# Side chains at the interface of a Pep1 minibinder

The target was bacterial Pep1.

Target sequence: MNRRTKLLAALSGAALAVSAAYAQDPKDVPQKTGVTPNDLVVRGVDGAENLEFIVIDVKYEPGGINRRHYHPAAVTFYVLSGTPVFQEEGKEPVTLKPGDSLLVPAGTTHSHWNPSRTQGVRWLEFIVAERGKGKSIRKP

Starting binder sequence: MIKVMNLKEEEIKKFKEISKMLNDKDIELVKEMGKNAMKNAGLSEERADKFAEAFVEKLKKYQ

Here is the predicted structure of the unmutated complex.
């Protein structure tokens, strides 16, 4: 099939060069879809009344994603099921599996998503933060 | 500390669901993570241990 051999040669520079086709504007890309966080525990810390201990049960649907955000406090993740991908800004993505954990330092911008088309993801998040400062903060 | 945590009815339901997903190894790792979260916030080793143990005792209660 000699006619099909030219298909690879025809890719020289055309598709990769300069697509004036619009790259998605960051504000047009879904920032958070298919993710459901539910507080498991939010409790004051005896002897450190300005702090809360927070555990969040997080579910990701197949294809769910939560892009670019950070926390004012460190967050530890523990994977219960599925194979989520985690990416710290400026670094290579890391795929986690059940039983894996990950510590994200305070103020670290990161994204996470569920690349599976068929399996959900579930994990726990552990946070100790000043009262009212346990929420993630979106970074456009 | 957590042993005095009065869980609301909705929180108990969530605890039951999650605790049933955890095996003994998971409980040990989750305890370590709770402990590390407390230490990272500046609590002493002893208080972090007590808090983490109380938390996983509550989880084990509903397994």
């Amino acid at each position: 099939m000699n006619r099909r051999t030219k298909l690879l040669a025809a890719l020289s520079g055309a598709a990769l060069a300069v697509s004036a086709a619009y790259a998605q504007d960051p504000k047009d890309v879904p920032q958070k879809t298919g993710v459901t966080p539910n507080d498991l525990v939010v409790r004051g810390v005896d002897g450190a009344e300005n702090l809360e201990f927070i555990v969040i049960d997080v579910k990701y649907e197949p294809g769910g994603i939560n892009r670019r955000h950070y926390h004012p406090a460190a967050v530890t993740f523990y994977v219960l099921s599925g194979t989520p991908v985690f990416q710290e800004e400026g670094k290579e993505p890391v795929t986690l599996k059940p039983g894996d954990s990950l510590l994200v330092p305070a103020g670290t911008t990161h994204s996470h998503w569920n690349p599976s088309r068929t399996q959900g993801v579930r994990w726990l998040e552990f946070i100790v933060a000043e009262r009212g400062k346990g929420k993630s903060i979106r970074k456009p | 500390m957590i042993k005095v945590m009065n869980l609301k009815e909705e929180e108990i339901k969530k605890f039951k669901e999650i605790s049933k997903m955890l095996n003994d190894k998971d409980i040990e790792l989750v305890k370590e993570m709770g402990k590390n979260a407390m230490k990272n916030a500046g609590l002493s080793e002893e208080r972090a241990d007590k808090f983490a143990e109380a938390f996983v005792e509550k989880l084990k209660k509903y397994q």

All structures were predicted, and every judgment of binding was computed from them rather than measured.

## Helix 3 and the surrounding contacts

Round 1 assessed F55I, whose predicted binding was far weaker than that of the reference, the best design so far and here the starting one. In helix 3, binder F55 had rested against target strand residues V41, F53, V55 and F126. The variant could not be placed reliably, but a smaller, branched isoleucine plausibly failed to span this hydrophobic patch.

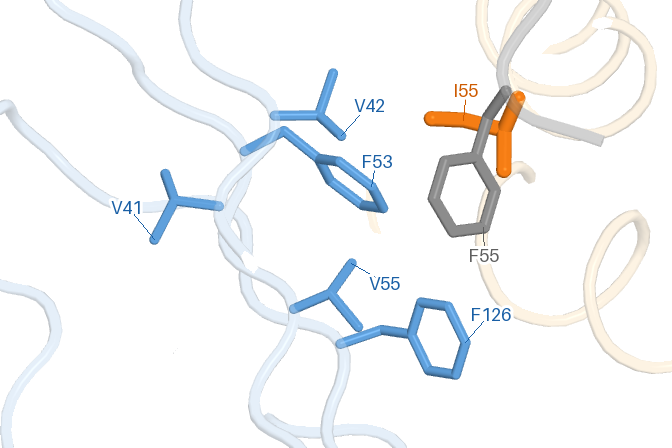
F55I is shown with the old side chain gray, the new one orange, and target residues including V41, F53, V55 and F126 blue. These views use one predicted model apiece and draw its polar contacts as dashes; the description keeps to bonds found in a majority of the models.

In round 2, M5L/E11L/M21W/L43S yielded a binder predicted to grip far less firmly than the reference. Binder E11 had formed a salt bridge with target R43, while M5 had touched target V41, M21 target L80 and R122, and L43 target V45. Leucine cannot form that bridge, but with no dependable pose and no isolated mutation, the cause remained open.

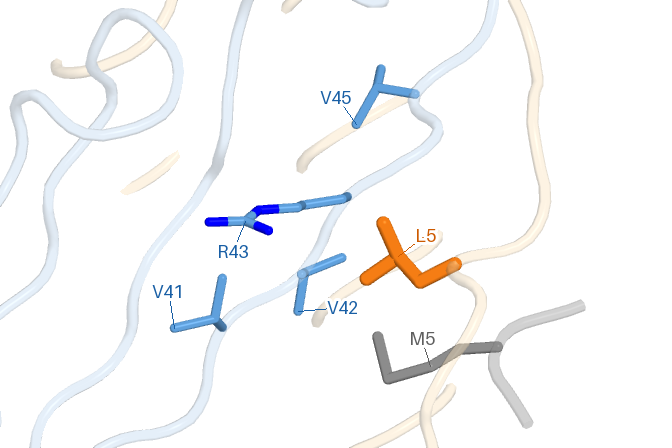
M5L is shown near target V41, R43 and V45.

The verdict on E11G/L29Y/A41M/F55Y in round 3 was sharply reduced predicted binding. It removed the charge facing target R43, enlarged the side chains facing target Y78 and V128, and added a hydroxyl to binder F55. Burying an unpaired hydroxyl is generally costly, though the modelled complex was too uncertain to single it out.

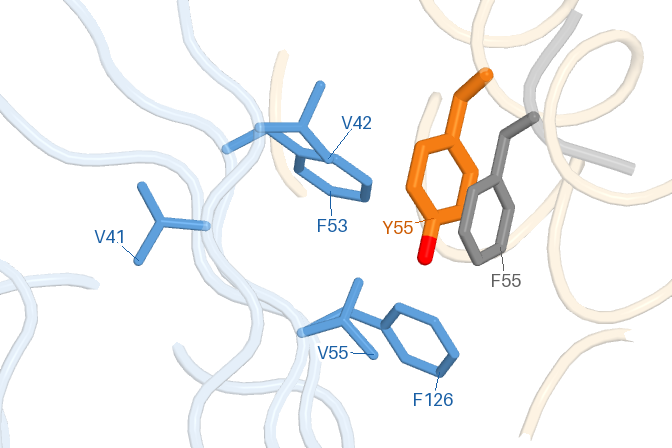
F55Y is shown with target V41, F53, V55 and F126.

Round 4 tested M5V/F55W, and its computed binding was far weaker than the reference's. Both original residues had touched target V41, and no trustworthy arrangement emerged for their replacements. Valine may have reached too little, or tryptophan demanded too much room.

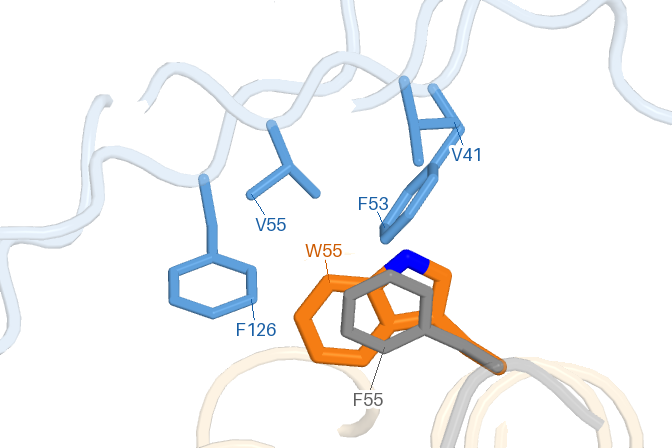
F55W is laid onto the earlier design's pose beside target V41, F53, V55 and F126.

In round 5, E11N/E17K/V30I/A41V gave a binder expected to hold less firmly, so the starting design remained the reference. Binder E11 and E17 had paired with basic target residues (R43, and K59 and R122, respectively), while V30 had met target Y78 and F126, and A41 target V128. Neutralizing one acid and reversing the other's charge offered a plausible explanation, but the new contacts could not be established.

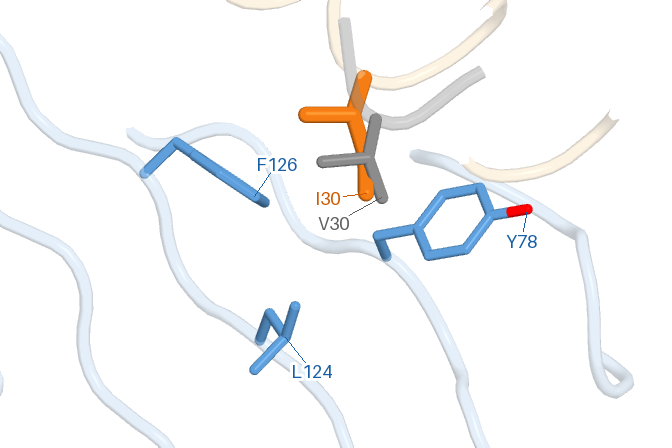
V30I is shown with target Y78, L124 and F126.

## Helix 2 and its neighbors across the target strands

For L29N/A37L in round 6, the prediction was improved binding, and this became the reference. Binder L29 had simply leaned on target Y78, whereas N29 also hydrogen-bonded to it, suiting a tyrosine's combination of ring and hydroxyl. Binder A37 had only grazed target F126 and V128, while L37 pressed against target A74, T76 and F126. Losses elsewhere included the salt bridge from binder E17 to target K59.

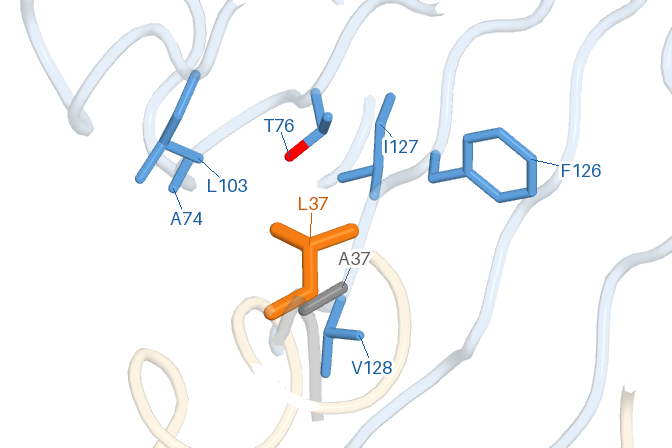
A37L is shown with target A74, T76, F126 and V128.

Round 7 assessed the reversal L37A, whose predicted binding was stronger than the reference's, and it was carried forward. Alanine gave up the leucine's packing and merely brushed target V128, while binder E17 regained its bridge to target K59. Only L29N now separated this design from the start, which isolated it as beneficial. The leucine had made more contact yet was apparently a burden.

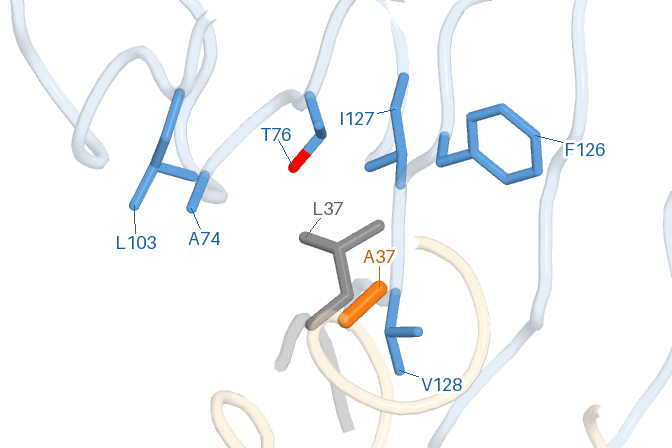
L37A is shown with target A74, T76, F126 and V128.

In round 8, M38L/F51M yielded a firmer modelled grip and became the reference. In the preceding model, binder M38 had touched target V45 and V128, and binder F51 only target F53. Now L38 also reached target F53, M51 also reached target V45, and binder F55 added target L40. The pair seemed to fit this nonpolar surface better, although neither could be credited alone.

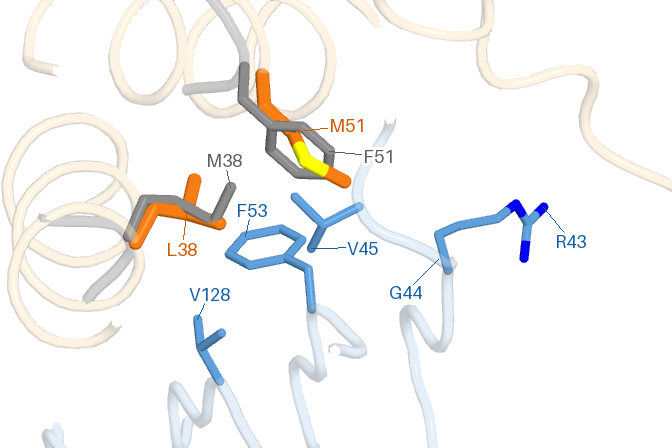
M38L/F51M is shown with target V45, F53 and V128.

The verdict on K8T/V30I in round 9 was essentially unchanged predicted binding, and the reference stayed. Binder loop position 8 had no lasting contact with the target before or after. Binder I30 met target Y78 and F126 just as valine had, consistent with room for either branched side chain.

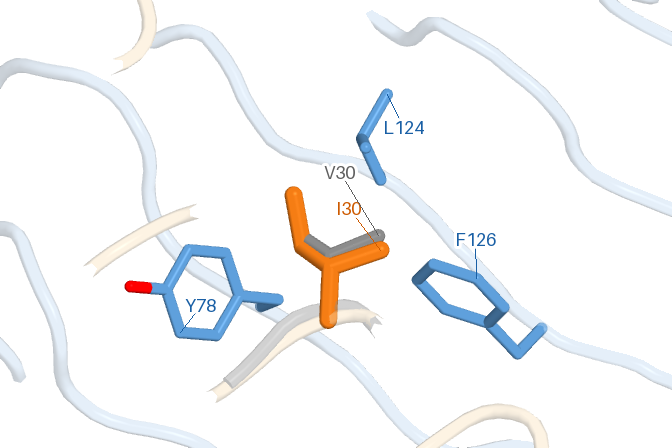
V30I is shown beside target Y78, L124 and F126.

## Helix 1 and the hydrophobic face

Round 10 examined F15I/I18Y/M51W/F55M, whose computed binding fell far below the reference's. Binder I15 lost the phenylalanine's hold on target L40 and V41, M55 retained only target F53, and W51 kept its predecessor's partners. Binder Y18 gained hydrogen bonds to target D57 and R122, but binder E17 lost its bridge to that arginine. The new bonds apparently could not offset the losses.

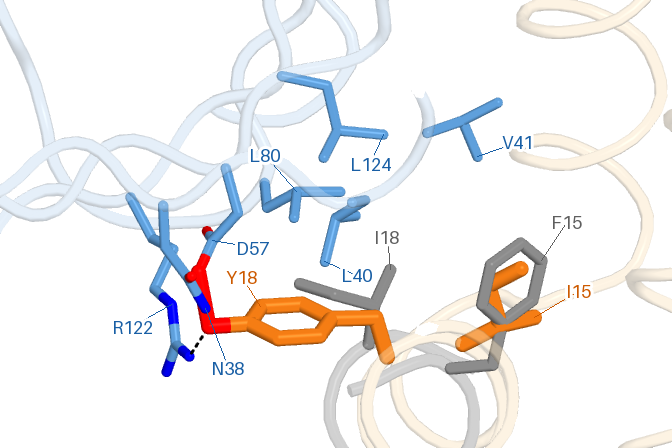
F15I/I18Y is shown with target L40, V41, D57 and R122.

In round 11, I18A/G34I produced a much looser predicted grip. Binder I18 had lain against target L40, D57 and L124, whereas alanine scarcely reached the surface. Binder I34 settled on target F53 and F126, which glycine had only skimmed, but binder L38 and M51 both lost target F53. A cavity at one site, crowding at the other, or both could have been responsible.

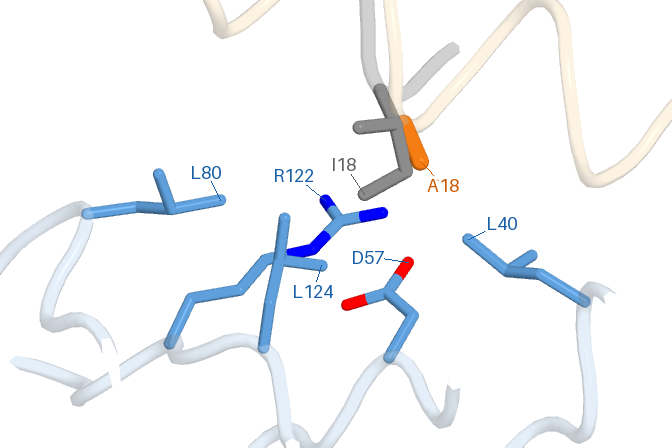
I18A is shown with target L40, D57, R122 and L124.

## The N-terminal loop and the adjoining helices

For N6E/V30I/L43V/M51L in round 12, the computed verdict was improved binding, and all were carried forward. Binder I30, V43 and L51 kept their predecessors' hydrophobic partners. Binder N6 had hardly met target R43, but E6 and the unchanged V4 now made backbone hydrogen bonds to it. Better seating of the loop may have helped, though backbone bonds did not demonstrate a need for glutamate's charge.

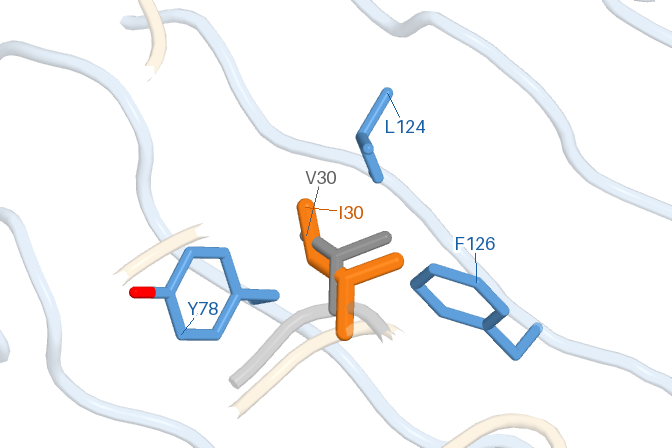
V30I is shown facing target Y78, L124 and F126.

Round 13 assessed F55W alone, and predicted binding was far weaker than the reference's. Tryptophan kept target F53, V55 and F126 but lost target L40 and V41, and binder V4 let go of target R43. Together with round 1, this suggested a site that required phenylalanine's shape as well as its hydrophobicity.

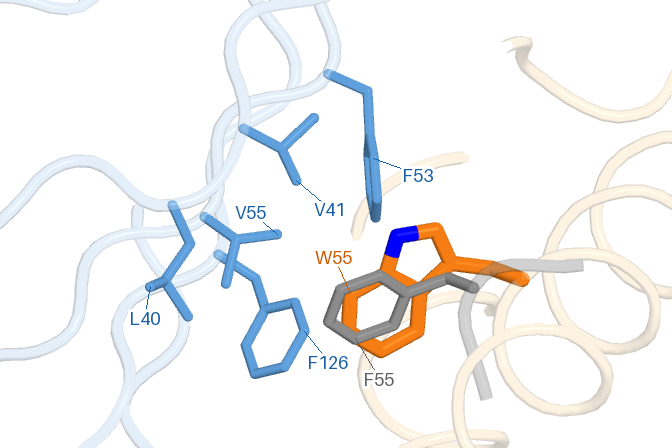
F55W is shown with target L40, V41, F53, V55 and F126.

In round 14, M5D yielded a binder expected to grip less firmly. Binder M5 had lain against target R43, whereas aspartate found no stable partner, and the backbone bonds from binder V4 and E6 disappeared. An acid near an arginine can look attractive, but methionine's long nonpolar chain probably helped seat the loop.

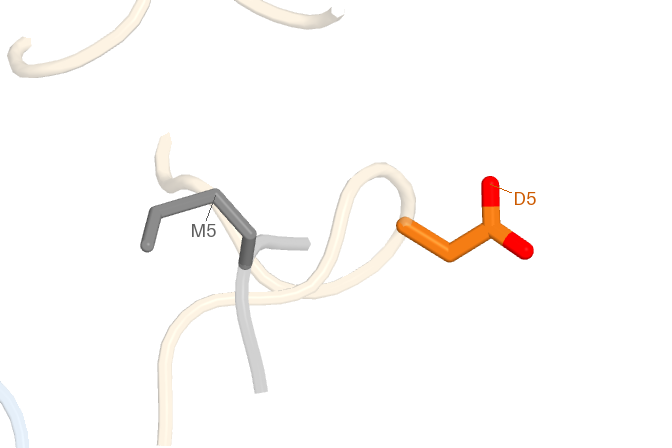
M5D is shown with the old binder laid onto the new pose and no target residue near enough to draw.

The verdict on E6N/G34A/L38M/R47K in round 15 was reduced predicted binding. Binder N6 lost the backbone bond to target R43, M38 lost target V45, and K47 replaced a salt bridge to target D46 with a hydrogen bond to its backbone. Binder A34 gained packing against target F53 and F126. Any of these changes could have contributed.

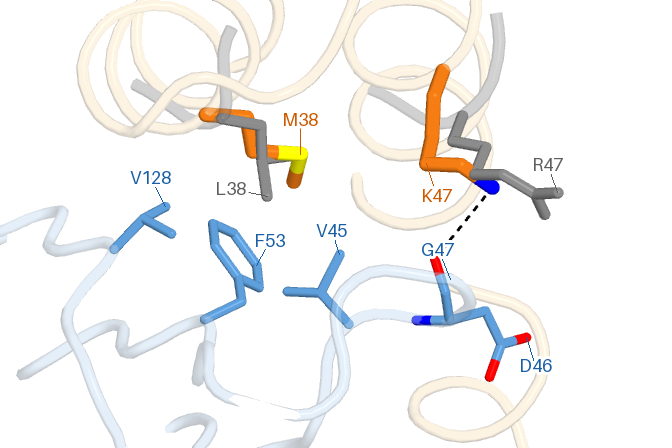
L38M/R47K is shown with target V45, D46, F53 and V128.

Round 16 tested E17K, whose modelled binding was weaker than the reference's. Binder E17 had bridged to target K59 and R122, while lysine made no sustained contact. Its positive charge presumably replaced attraction with repulsion, in keeping with round 5.

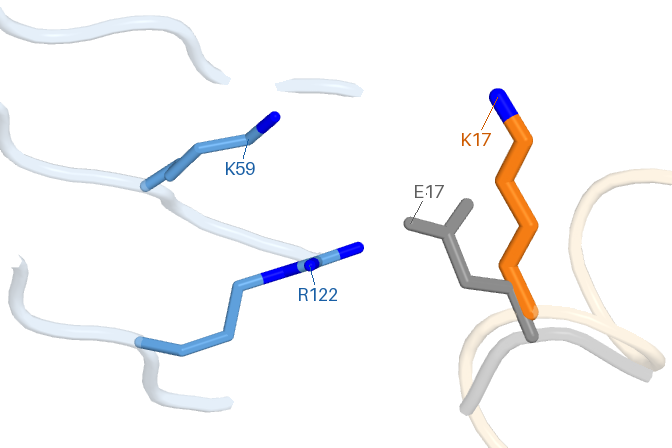
E17K is shown with target K59 and R122.

In round 17, F15M gave a less firm predicted grip and was not kept. Binder F15 had covered target L40 and V41, but methionine reached only L40. Binder V4 and M5 also lost target R43, hinting that the ring helped support the loop.

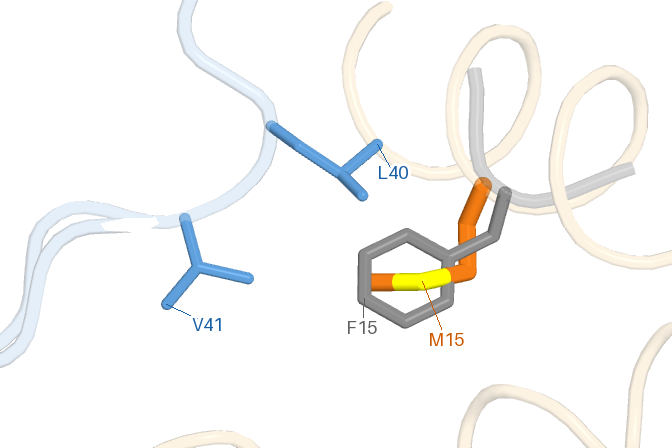
F15M is shown with target L40 and V41.

## The whole interface

The best design came from round 12, with far better predicted binding than the start and a confidently modelled interface. It carried N6E/L29N/V30I/M38L/L43V/F51L.

Final binder sequence: MIKVMELKEEEIKKFKEISKMLNDKDIENIKEMGKNALKNAGVSEERADKLAEAFVEKLKKYQ

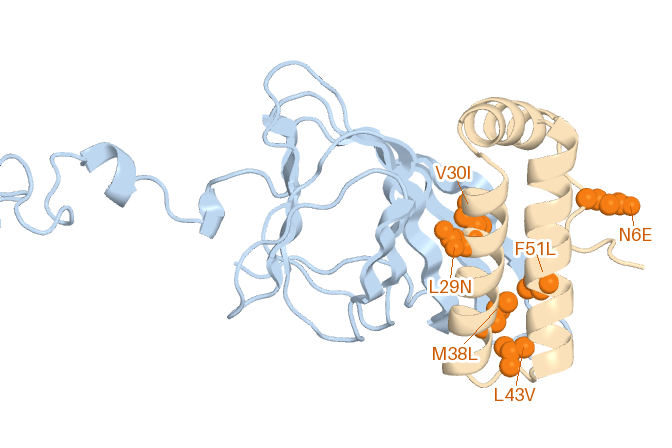
The final complex is shown with the target pale blue, the binder pale orange, and side chains differing from the start as orange spheres.

The predictions favored phenylalanine at binder position 55, over target L40, V41, F53, V55 and F126, and at position 15, over target L40 and V41. Medium aliphatic side chains suited binder positions 18, 38 and 51, although that evidence came from combined mutations. Around this core, the models preferred binder N29 for hydrogen bonding to target Y78, an acid at 17 facing target K59 and R122, and M5 in a loop lying along target R43. The best design also paired binder E11 with target R43 and binder R47 with target D46, though neither was tested alone.

The predictions argued against replacing either phenylalanine, or giving the binder lysine at 17, aspartate at 5 or leucine at 37. Enlarging binder G34 was also suspect, though never isolated. Matching shape and charge appeared to count for more than adding contacts.